Target, 6-carboxy-5,6,7,8-tetrahydropterin synthase: MFRLTIHTAFAAAHNLINYQGDCENLHGHNWKVEVSVTTNELDKAGLGIDFKILKRETNTLLKTLDHKYLNELPPFLEVSPSSENIARYLYHELTKILGSDKVKVEMVTVWESDFAAASYYE

Starting antibody Fv: VH: QVQLKQSGPGLVQPSQSLSITCTVSGFSLTSYAVHWVRQSPGKGLEWLGVIFSGGDIWYNTPFTSRLSINKDNSKSQVFFKMNSLQSNDTAIYYCARLDRKKKKVLDYWGQGTLVTVSA VL: DILLTQSPVILSVSPGERVSFSCRASQSVYKSLHWYQQRTNGSPRLLIKYASTLADGIPSRFSGSGSGTDFTLSINSVESEDIADYYCQQSLEISNTFGAGTKLELK

Folding the sequences together gives this model.
């Protein structure tokens, strides 16, 4: 079994719904994103998936969040755009984009700081 | 009573710097973001940047190299500085409050500061 | 950037007439489209938020509709105090863009 991992980022503004504290106020945030995929098959070049493809598809998805007020986007109208919910949203969207018989999205991790992250996996 | 009051005289020589202070009352800068918008005959209303309640600052891309926004929460003041002004920077400059909850609207505006860059 | 195109540039009407202002976005902003009124020498004043919700203190003769890319502001019976410029603004992107405005004038 092979695991391939990329790191990327996006920047957005958000606030937490139903929260009492500083995070209930709108604030800007830089999000570090890690995506891990698994496969047990390699192609004839010895690749499980091309990192250029993994990074391109991930960054294309992140552009839909980048420089937005996340609370204005359909996925977050009813669901608070917390790190946990962002990680879950990205996991499911990337699974649709990248998933196959050969390749499975294993986990998406979203850092809300250098010291704290939320991960979603199934 | 929510108010945003702007300072600063309006006549600036080319290549000089513009400084505007937006003094707020009736709300806390620790709870609300403040946006800067300018209005000119040629380009209409143009968003310049924002300082969020936590202090994060985001600029409109064309202004990144010459715009600086800061604040002092204890003095209830937001500071706007733009360098290297040219004649096409002649405009009315506004500070405006962003509603802090799910309403991403500019609900209160300053009175505006007319800035004229002499030719 | 999301481009907002307002039409017409000028509306000339008699008092009591119904008027409509158009704003079209270059891509969907869902319902994140707002309308402002600006009288001569005044600051912009929020009229309609999120396509159709009246802001506090705005007369009921104002209304808004639309979603996605096509939005309309309406005044069902124009009064002389409504003479102003009207702007749409999107708040989906942090770099909030505005339309070029529509001037309302009396005949």
């Amino acid at each position: 079994m092979f695991r391939l991992t990329i790191h990327t980022a996006f920047a957005a503004a958000h606030n937490l719904i139903n929260y009492q504290g500083d995070c209930e106020n709108l604030h800007g945030h830089n999000w570090k994103v890690e995506v891990s995929v698994t496969t047990n098959e390699l192609d004839k070049a010895g690749l499980g998936i091309d990192f250029k493809i993994l990074k391109r598809e991930t960054n294309t998805l992140l552009k839909t969040l980048d420089h937005k007020y996340l609370n204005e986007l359909p996925p977050f109208l009813e669901v608070s755009p917390s790190s946990e919910n962002i990680a879950r949203y990205l996991y499911h969207e990337l699974t649709k984009i990248l998933g196959s018989d050969k390749v499975k999205v294993e986990m998406v991790t979203v850092w809300e700081s250098d010291f704290a992250a939320a991960s979603y996996y199934e | 009573q929510v108010q945003l009051k702007q300072s600063g005289p309006g006549l600036v020589q080319p290549s000089q710097s513009l400084s505007i202070t937006c003094t707020v009352s009736g709300f806390s800068l620790t709870s609300y973001a403040v946006h800067w918008v300018r209005q000119s005959p040629g380009k209409g209303l143009e968003w310049l940047g924002v300082i969020f309640s936590g202090g994060d600052i985001w600029y409109n891309t064309p202004f990144t190299s010459r715009l600086s926004i800061n604040k002092d929460n204890s003095k209830s003041q937001v500071f706007f500085k733009m360098n290297s002004l040219q004649s096409n920077d002649t405009a009315i400059y506004y500070c405006a409050r962003l509603d802090r909850k799910k309403k991403k609207v500019l609900d209160y505006w300053g009175q505006g500061t007319l800035v004229t860059v002499s030719a | 950037d999301i481009l907002l195109t307002q039409s017409p540039v000028i509306l000339s009407v008699s008092p009591g007439e119904r008027v409509s202002f158009s704003c079209r976005a270059s891509q969907s902003v869902y319902k994140s489209l707002h309308w402002y009124q600006q009288r001569t020498n005044g600051s912009p004043r929020l009229l309609i938020k999120y396509a159709s919700t009246l802001a506090d203190g705005i007369p009921s003769r104002f209304s808004g509709s639309g979603s996605g890319t096509d939005f309309t502001l309406s005044i069902n019976s124009v009064e002389s105090e409504d003479i102003a410029d009207y702007y749409c603004q999107q708040s989906l992107e942090i770099s909030n863009t505005f339309g070029a405005g529509t001037k309302l004038e009396l005949k």

The site spanned strand residues Ala11 to Ala13, His27 and Gly28, helical Glu24 and Glu72, and loops bearing Asn15, Asn25, Leu26, His67 to Tyr69, Leu73, Pro74 and Leu77. Target residues carry no prefix, H: and L: mark the binder's heavy and light chains, and numbering is sequential along each chain. All structures and binding outcomes were computed, and none was measured. Each mutant was built on and compared with the parent, the best design up to that point.

Mutant 1 combined H:Ser31 to Ile, H:Ser53 to Arg, L:Ser91 to Gly and L:Glu93 to Leu, which were predicted to render the binder far less potent. No reliable complex emerged. In the parent, H:Ser53 in CDR-H2 hydrogen-bonded to the Leu26 backbone and L:Glu93 in CDR-L3 formed a salt bridge with Lys68, while the other two serines only grazed the target. Leucine could not have kept that bridge, but no single mutation could be blamed.

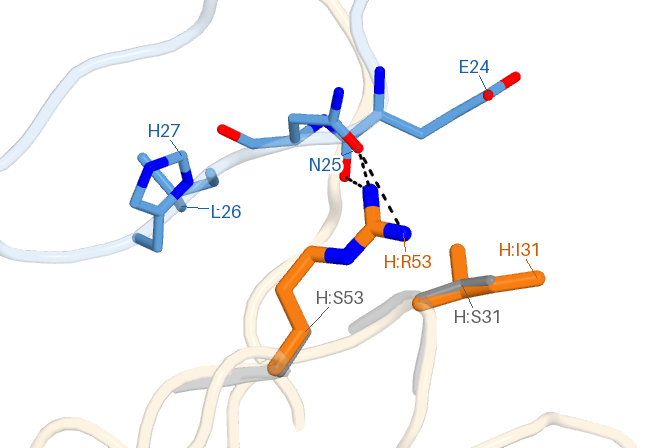
H:Ser53 to Arg and H:Ser31 to Ile near Glu24 to His27, with old side chains gray, new ones orange and target residues blue. Here and below, any dashes link polar atoms that lie close in one sampled model; the text counts only contacts that most of the models share.

Mutant 2 carried H:Ser53 to Asp, H:Arg100 to Leu, L:Ser32 to Lys and L:Tyr50 to Met, and its expected affinity fell steeply. Again the binder could not be placed with confidence. H:Arg100 in CDR-H3 had paired with Glu24 and hydrogen-bonded to Asn25, and both light-chain residues had hydrogen-bonded to Glu72. Disturbing polar contacts on both sides of the site may have been too much. The starting design remained the parent.

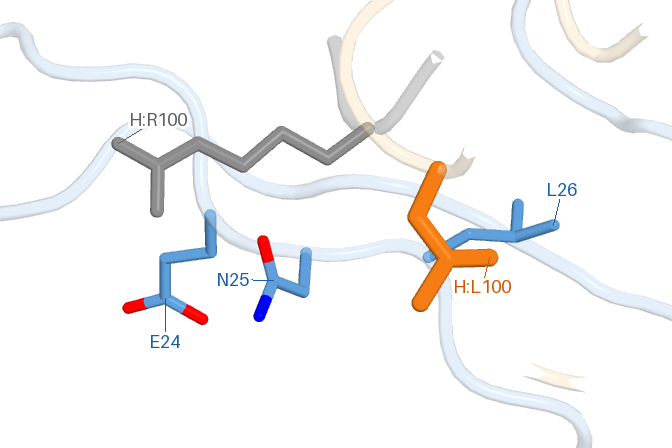
H:Arg100 to Leu beside Glu24, Asn25 and Leu26.

In mutant 3, H:Phe52 to Leu, H:Arg100 to His, H:Lys103 to Arg and H:Lys104 to Tyr made the model bind better. H:Arg103 formed a salt bridge with Glu72, where lysine had made no lasting contact. H:Tyr104 kept the lysine's contacts with Asn15, Leu26, Tyr69 and Glu72 and added a hydrogen bond to Asn71. H:His100 gave up Glu24 and lay against Asn15 and Leu26, while the smaller H:Leu52 retained only Leu26 and His27. Nearby, H:Asp56 gained a bond to the Gly28 backbone, though L:Tyr50 let go of Glu72. The gains apparently outweighed the losses, and all four mutations entered the parent.

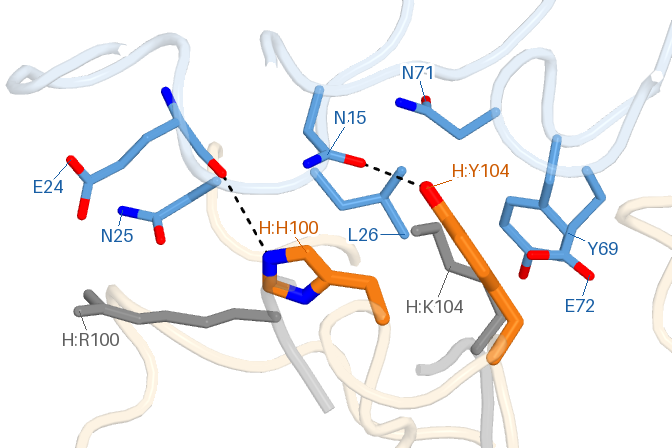
H:Lys104 to Tyr and H:Arg100 to His among Asn15, Glu24, Leu26, Tyr69, Asn71 and Glu72.

Mutant 4, H:Tyr104 to Asp: predicted binding down against the parent. Aspartate held none of the tyrosine's contacts, and the H:His35 hydrogen bond and H:Leu98 packing on Tyr69 also disappeared. A short carboxylate was probably a poor match for a spot bordered by Leu26, the Tyr69 ring and acidic Glu72. Tyrosine stayed.

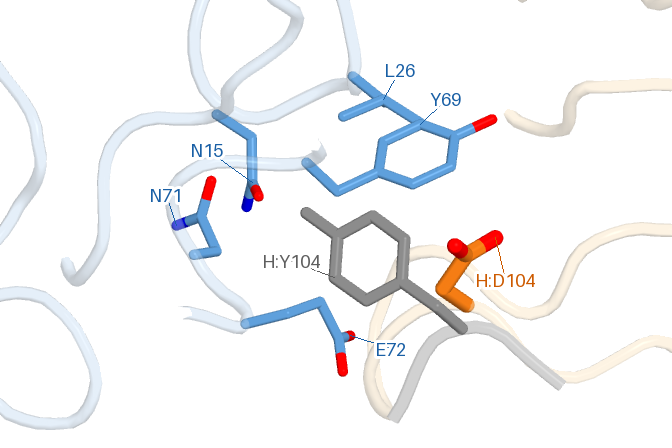
H:Tyr104 to Asp near Asn15, Leu26, Tyr69, Asn71 and Glu72.

Mutant 5, with H:Ser31 to Asn, H:Leu52 to Arg, H:Gly54 to Glu and H:Tyr104 to Arg, showed much poorer computed binding. The binder shifted on the target. H:Arg104 merely brushed the surface, H:Arg52 lost His27, and positions 31 and 54 remained marginal. Hydrogen bonds from H:Thr30 to Asn25, H:His35 to Tyr69 and H:Asp56 to Gly28 broke. Long charged side chains may have fitted these packing positions badly, and the set was dropped.

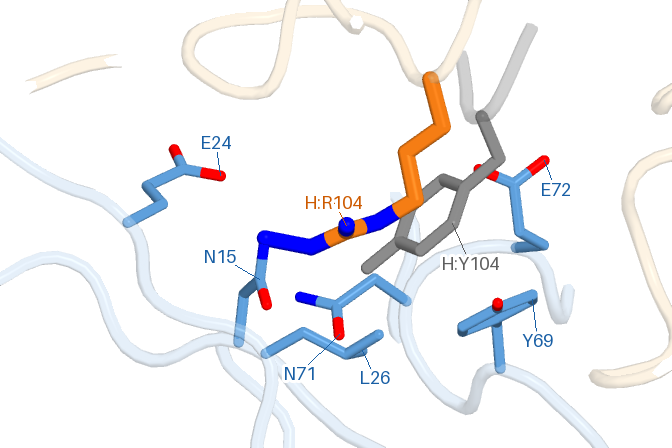
H:Tyr104 to Arg near Asn15, Glu24, Leu26, Tyr69 and Glu72.

Mutant 6 took H:Ser53 to Glu, H:Asp56 to Glu and H:Tyr104 to Val, and was predicted to bind more strongly than the parent. H:Glu53 lay along Asn25 and Leu26 and hydrogen-bonded to the Leu26 backbone, while H:Glu56 preserved the Gly28 contacts. H:Val104 surrendered Asn15, Leu26 and Asn71 but still packed against Tyr69 and Glu72, and its backbone bonded to Glu72. The tyrosine's wider reach thus seemed dispensable, although the credit could not be divided. This became the parent.

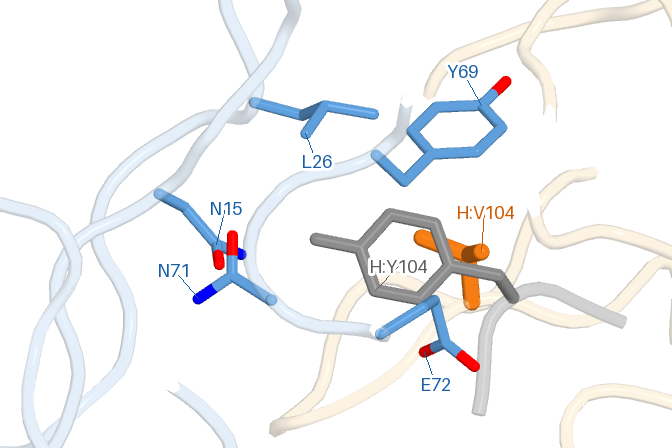
H:Tyr104 to Val near Asn15, Leu26, Tyr69, Asn71 and Glu72.

Mutant 7 combined H:Leu52 to Asn, H:Lys101 to Arg, H:Arg103 to Asn and L:Ile94 to Leu, which left the binder far less potent in prediction. No trustworthy arrangement was found. H:Lys101 had been peripheral, but H:Leu52 had covered Leu26 and His27, H:Arg103 had paired with Glu72, and L:Ile94 had nestled among Ala13, His67, Lys68 and Tyr69. Lost nonpolar surface, lost charge or altered branching could each have contributed. None was kept.

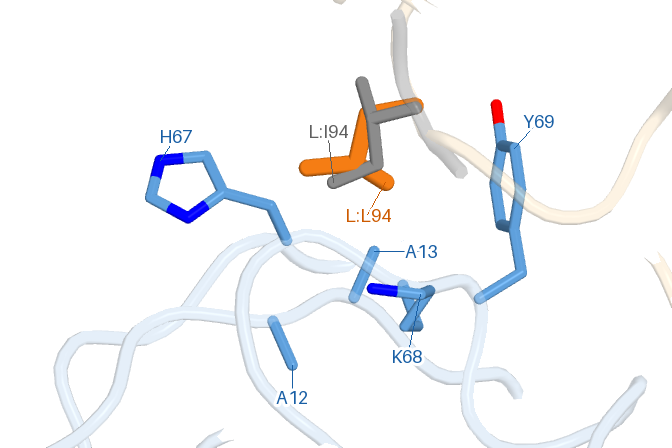
L:Ile94 to Leu beside Ala12, Ala13, His67, Lys68 and Tyr69.

With L:Glu93 to Asp in mutant 8, expected affinity stayed about level. The shorter acid still packed against Lys68 and kept the salt bridge, suggesting that charge mattered more than length here. The parent retained glutamate.

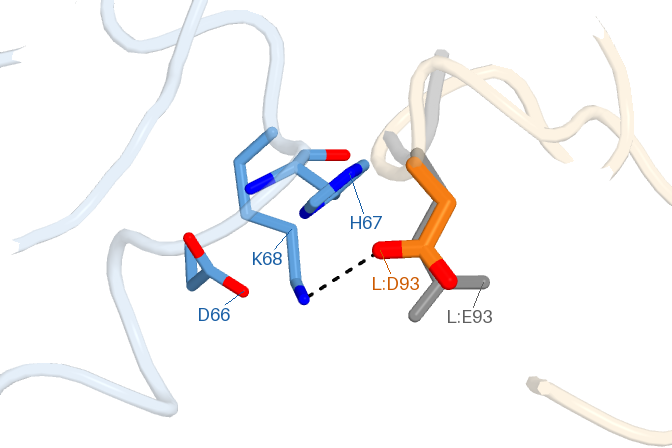
L:Glu93 to Asp beside Asp66, His67 and Lys68.

In mutant 9, L:Tyr30 to Leu made the modelled binding worse. This CDR-L1 tyrosine had rested on Pro74. Leucine touched Leu73 as well, but the hydrogen bonds from H:His35 to Tyr69 and from H:Val104 to Glu72 were lost. A flat ring against proline may have seated the binder better, and tyrosine stayed.

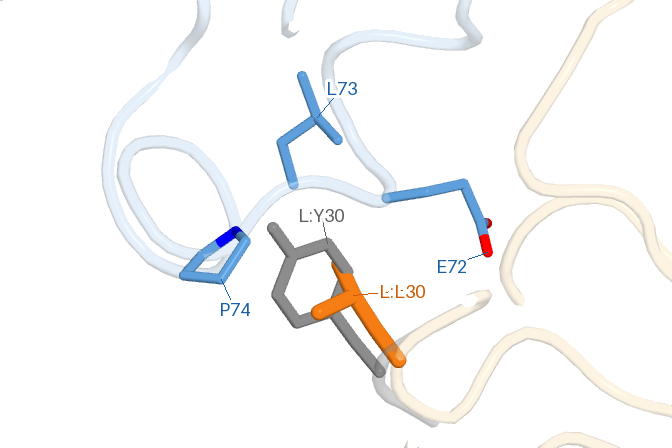
L:Tyr30 to Leu beside Glu72, Leu73 and Pro74.

Mutant 10, H:Leu98 to Asn, L:Tyr30 to Phe, L:Ser91 to Thr and L:Asn96 to Lys: computed binding down. L:Phe30 preserved the Pro74 contact, and L:Thr91 and L:Tyr50 gained hydrogen bonds to Glu72. However, H:Asn98 lost the leucine's packing on Tyr69, L:Lys96 found no stable partner, and bonds to Tyr69, Asn25 and Leu26 broke elsewhere. Extra bonding to Glu72 apparently could not compensate, and the parent stood.

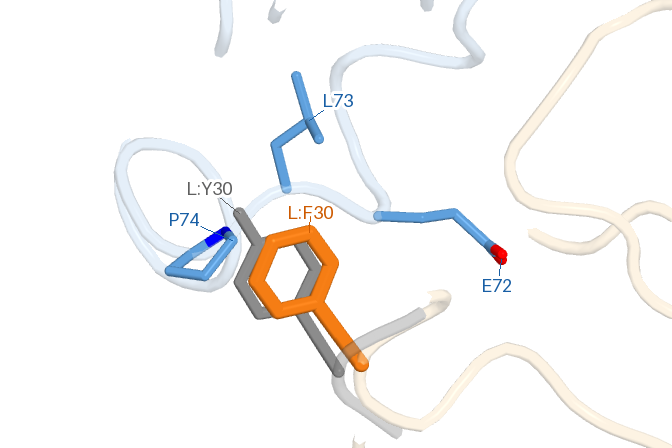
L:Tyr30 to Phe beside Glu72, Leu73 and Pro74.

Mutant 11, with H:Val104 to Tyr, L:Ser91 to Pro and L:Asn96 to His, showed poorer predicted binding. Tyrosine recovered Asn15, Leu26 and Asn71, L:His96 moved against Tyr69, and L:Pro91 stayed marginal. Yet H:His35 again lost Tyr69, H:Thr30 lost Asn25, and H:Glu53 no longer packed on Leu26. Added bulk around Tyr69 may have displaced these neighbours. The set was discarded.

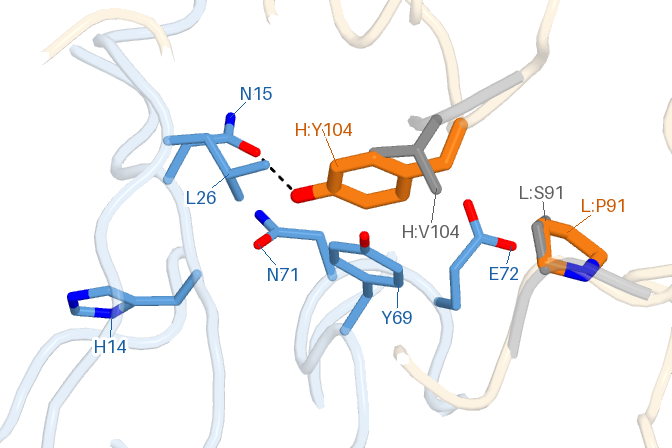
H:Val104 to Tyr and L:Ser91 to Pro near Asn15, Leu26, Tyr69, Asn71 and Glu72.

Mutant 12 carried H:Glu53 to Asp, H:Trp58 to Phe, H:Val104 to Pro and L:Glu93 to Asp, and was modelled to bind less strongly than the parent. H:Asp53 missed the Leu26 backbone bond. H:Phe58 kept His67 but fell short of Ala11 and Ala12, and H:Pro104, lacking an amide hydrogen, lost the backbone bond to Glu72. L:Asp93 kept its salt bridge and had been neutral alone, so the heavy-chain mutations were the likelier cause. None was adopted.

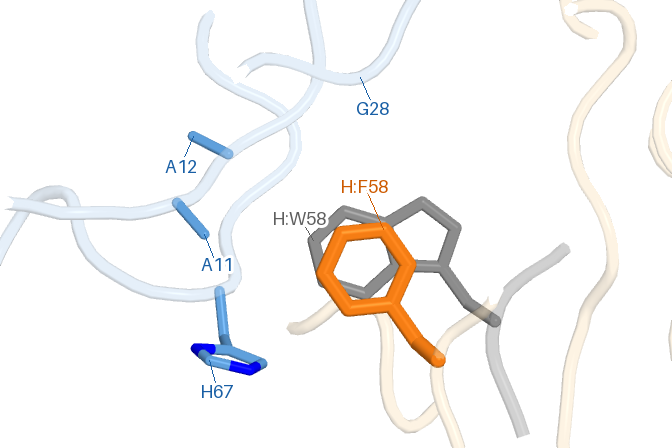
H:Trp58 to Phe beside Ala11, Ala12, Gly28 and His67.

In mutant 13, L:Tyr50 to Arg rendered the binder more potent in the model. The CDR-L2 tyrosine had by then only skimmed Glu72, whereas arginine formed a salt bridge with it. H:Gly54 gained a backbone bond to Leu26 and H:His100 regained Asn15, although H:Val104 lost its backbone bond. Charge pairing was the most direct explanation, and this mutant became the parent.

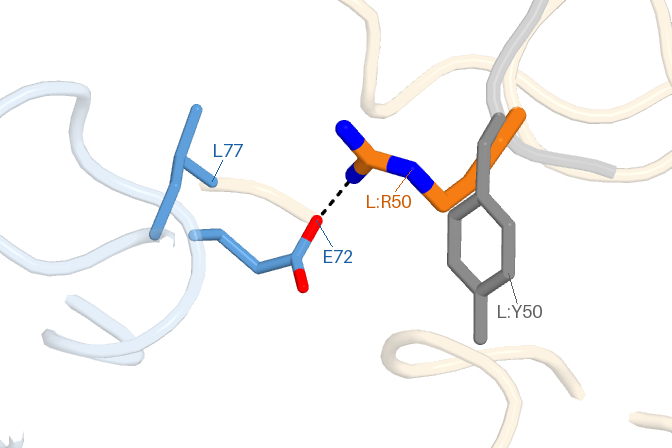
L:Tyr50 to Arg near Glu72 and Leu77.

With H:Val104 to Phe in mutant 14, predicted affinity decreased. The ring added Leu26 and Asn71 to the valine's packing on Tyr69 and Glu72, so the contacts did not explain the drop. Valine was retained.

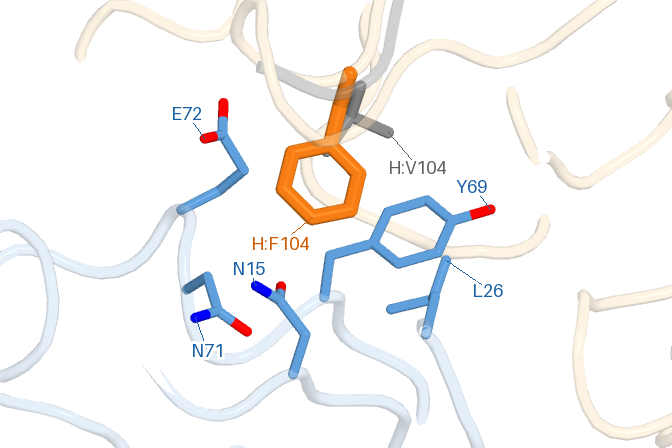
H:Val104 to Phe near Asn15, Leu26, Tyr69, Asn71 and Glu72.

In mutant 15, L:Ser32 to Thr made the computed binding worse. This CDR-L1 serine had hydrogen-bonded to Glu72, but threonine only pressed against it, perhaps because its methyl group turned the hydroxyl away. The H:Val104 backbone bond returned without making up the difference, and serine stayed.

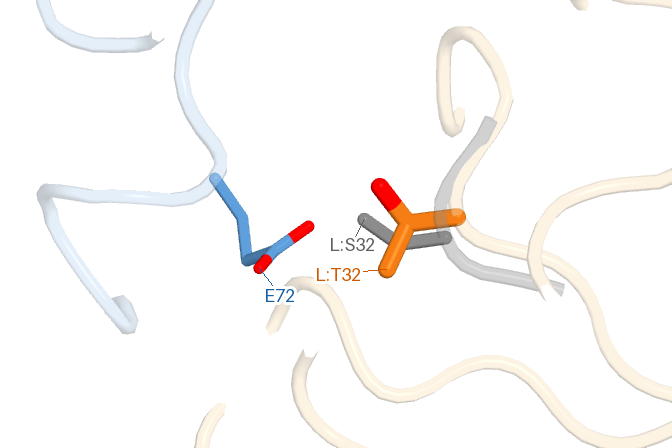
L:Ser32 to Thr beside Glu72.

The best design was mutant 13, which accumulated the mutations of mutants 3, 6 and 13. It was predicted to bind far better than the start, with a moderately confident interface.

Final sequences: VH: QVQLKQSGPGLVQPSQSLSITCTVSGFSLTSYAVHWVRQSPGKGLEWLGVILEGGEIWYNTPFTSRLSINKDNSKSQVFFKMNSLQSNDTAIYYCARLDHKKRVVLDYWGQGTLVTVSA VL: DILLTQSPVILSVSPGERVSFSCRASQSVYKSLHWYQQRTNGSPRLLIKRASTLADGIPSRFSGSGSGTDFTLSINSVESEDIADYYCQQSLEISNTFGAGTKLELK

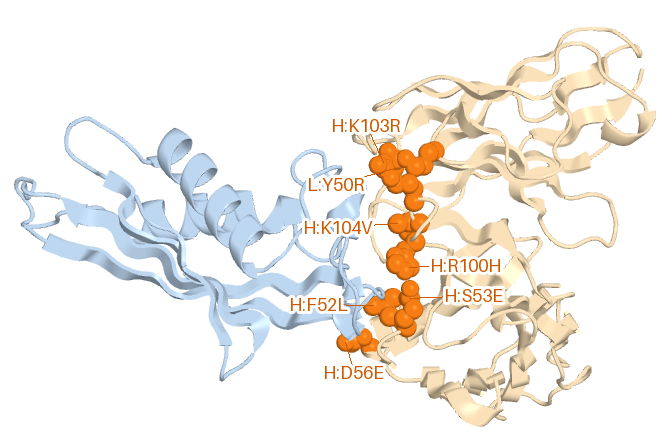
The final complex, with the target pale blue, the binder pale orange and side chains that differ from the start as orange spheres.

The predictions favored a binder that met Glu72 with arginine at L:50 and a small hydroxyl at L:Ser32, with H:Arg103 packed alongside. Around Tyr69 they favored nonpolar H:Leu98, compact H:Val104 and the H:His35 hydrogen bond, whose loss repeatedly accompanied weaker modelled binding. Lys68 was served by either acid at L:93, with L:Leu92 and L:Ile94 supplying nonpolar packing and backbone bonds along that loop. The preferred designs also held Asn25 to Gly28 through H:Leu52, H:Glu53, H:Gly54 and H:Glu56, and kept large rings at H:Trp58 against Ala11, Ala12 and His67 and at L:Tyr30 against Pro74, although several of these residues were never varied alone. The clearest things to avoid were aspartate or phenylalanine at H:104, leucine at L:30, threonine at L:32, and added contacts that came at the cost of existing hydrogen bonds to Tyr69 and the Asn25–Leu26 loop.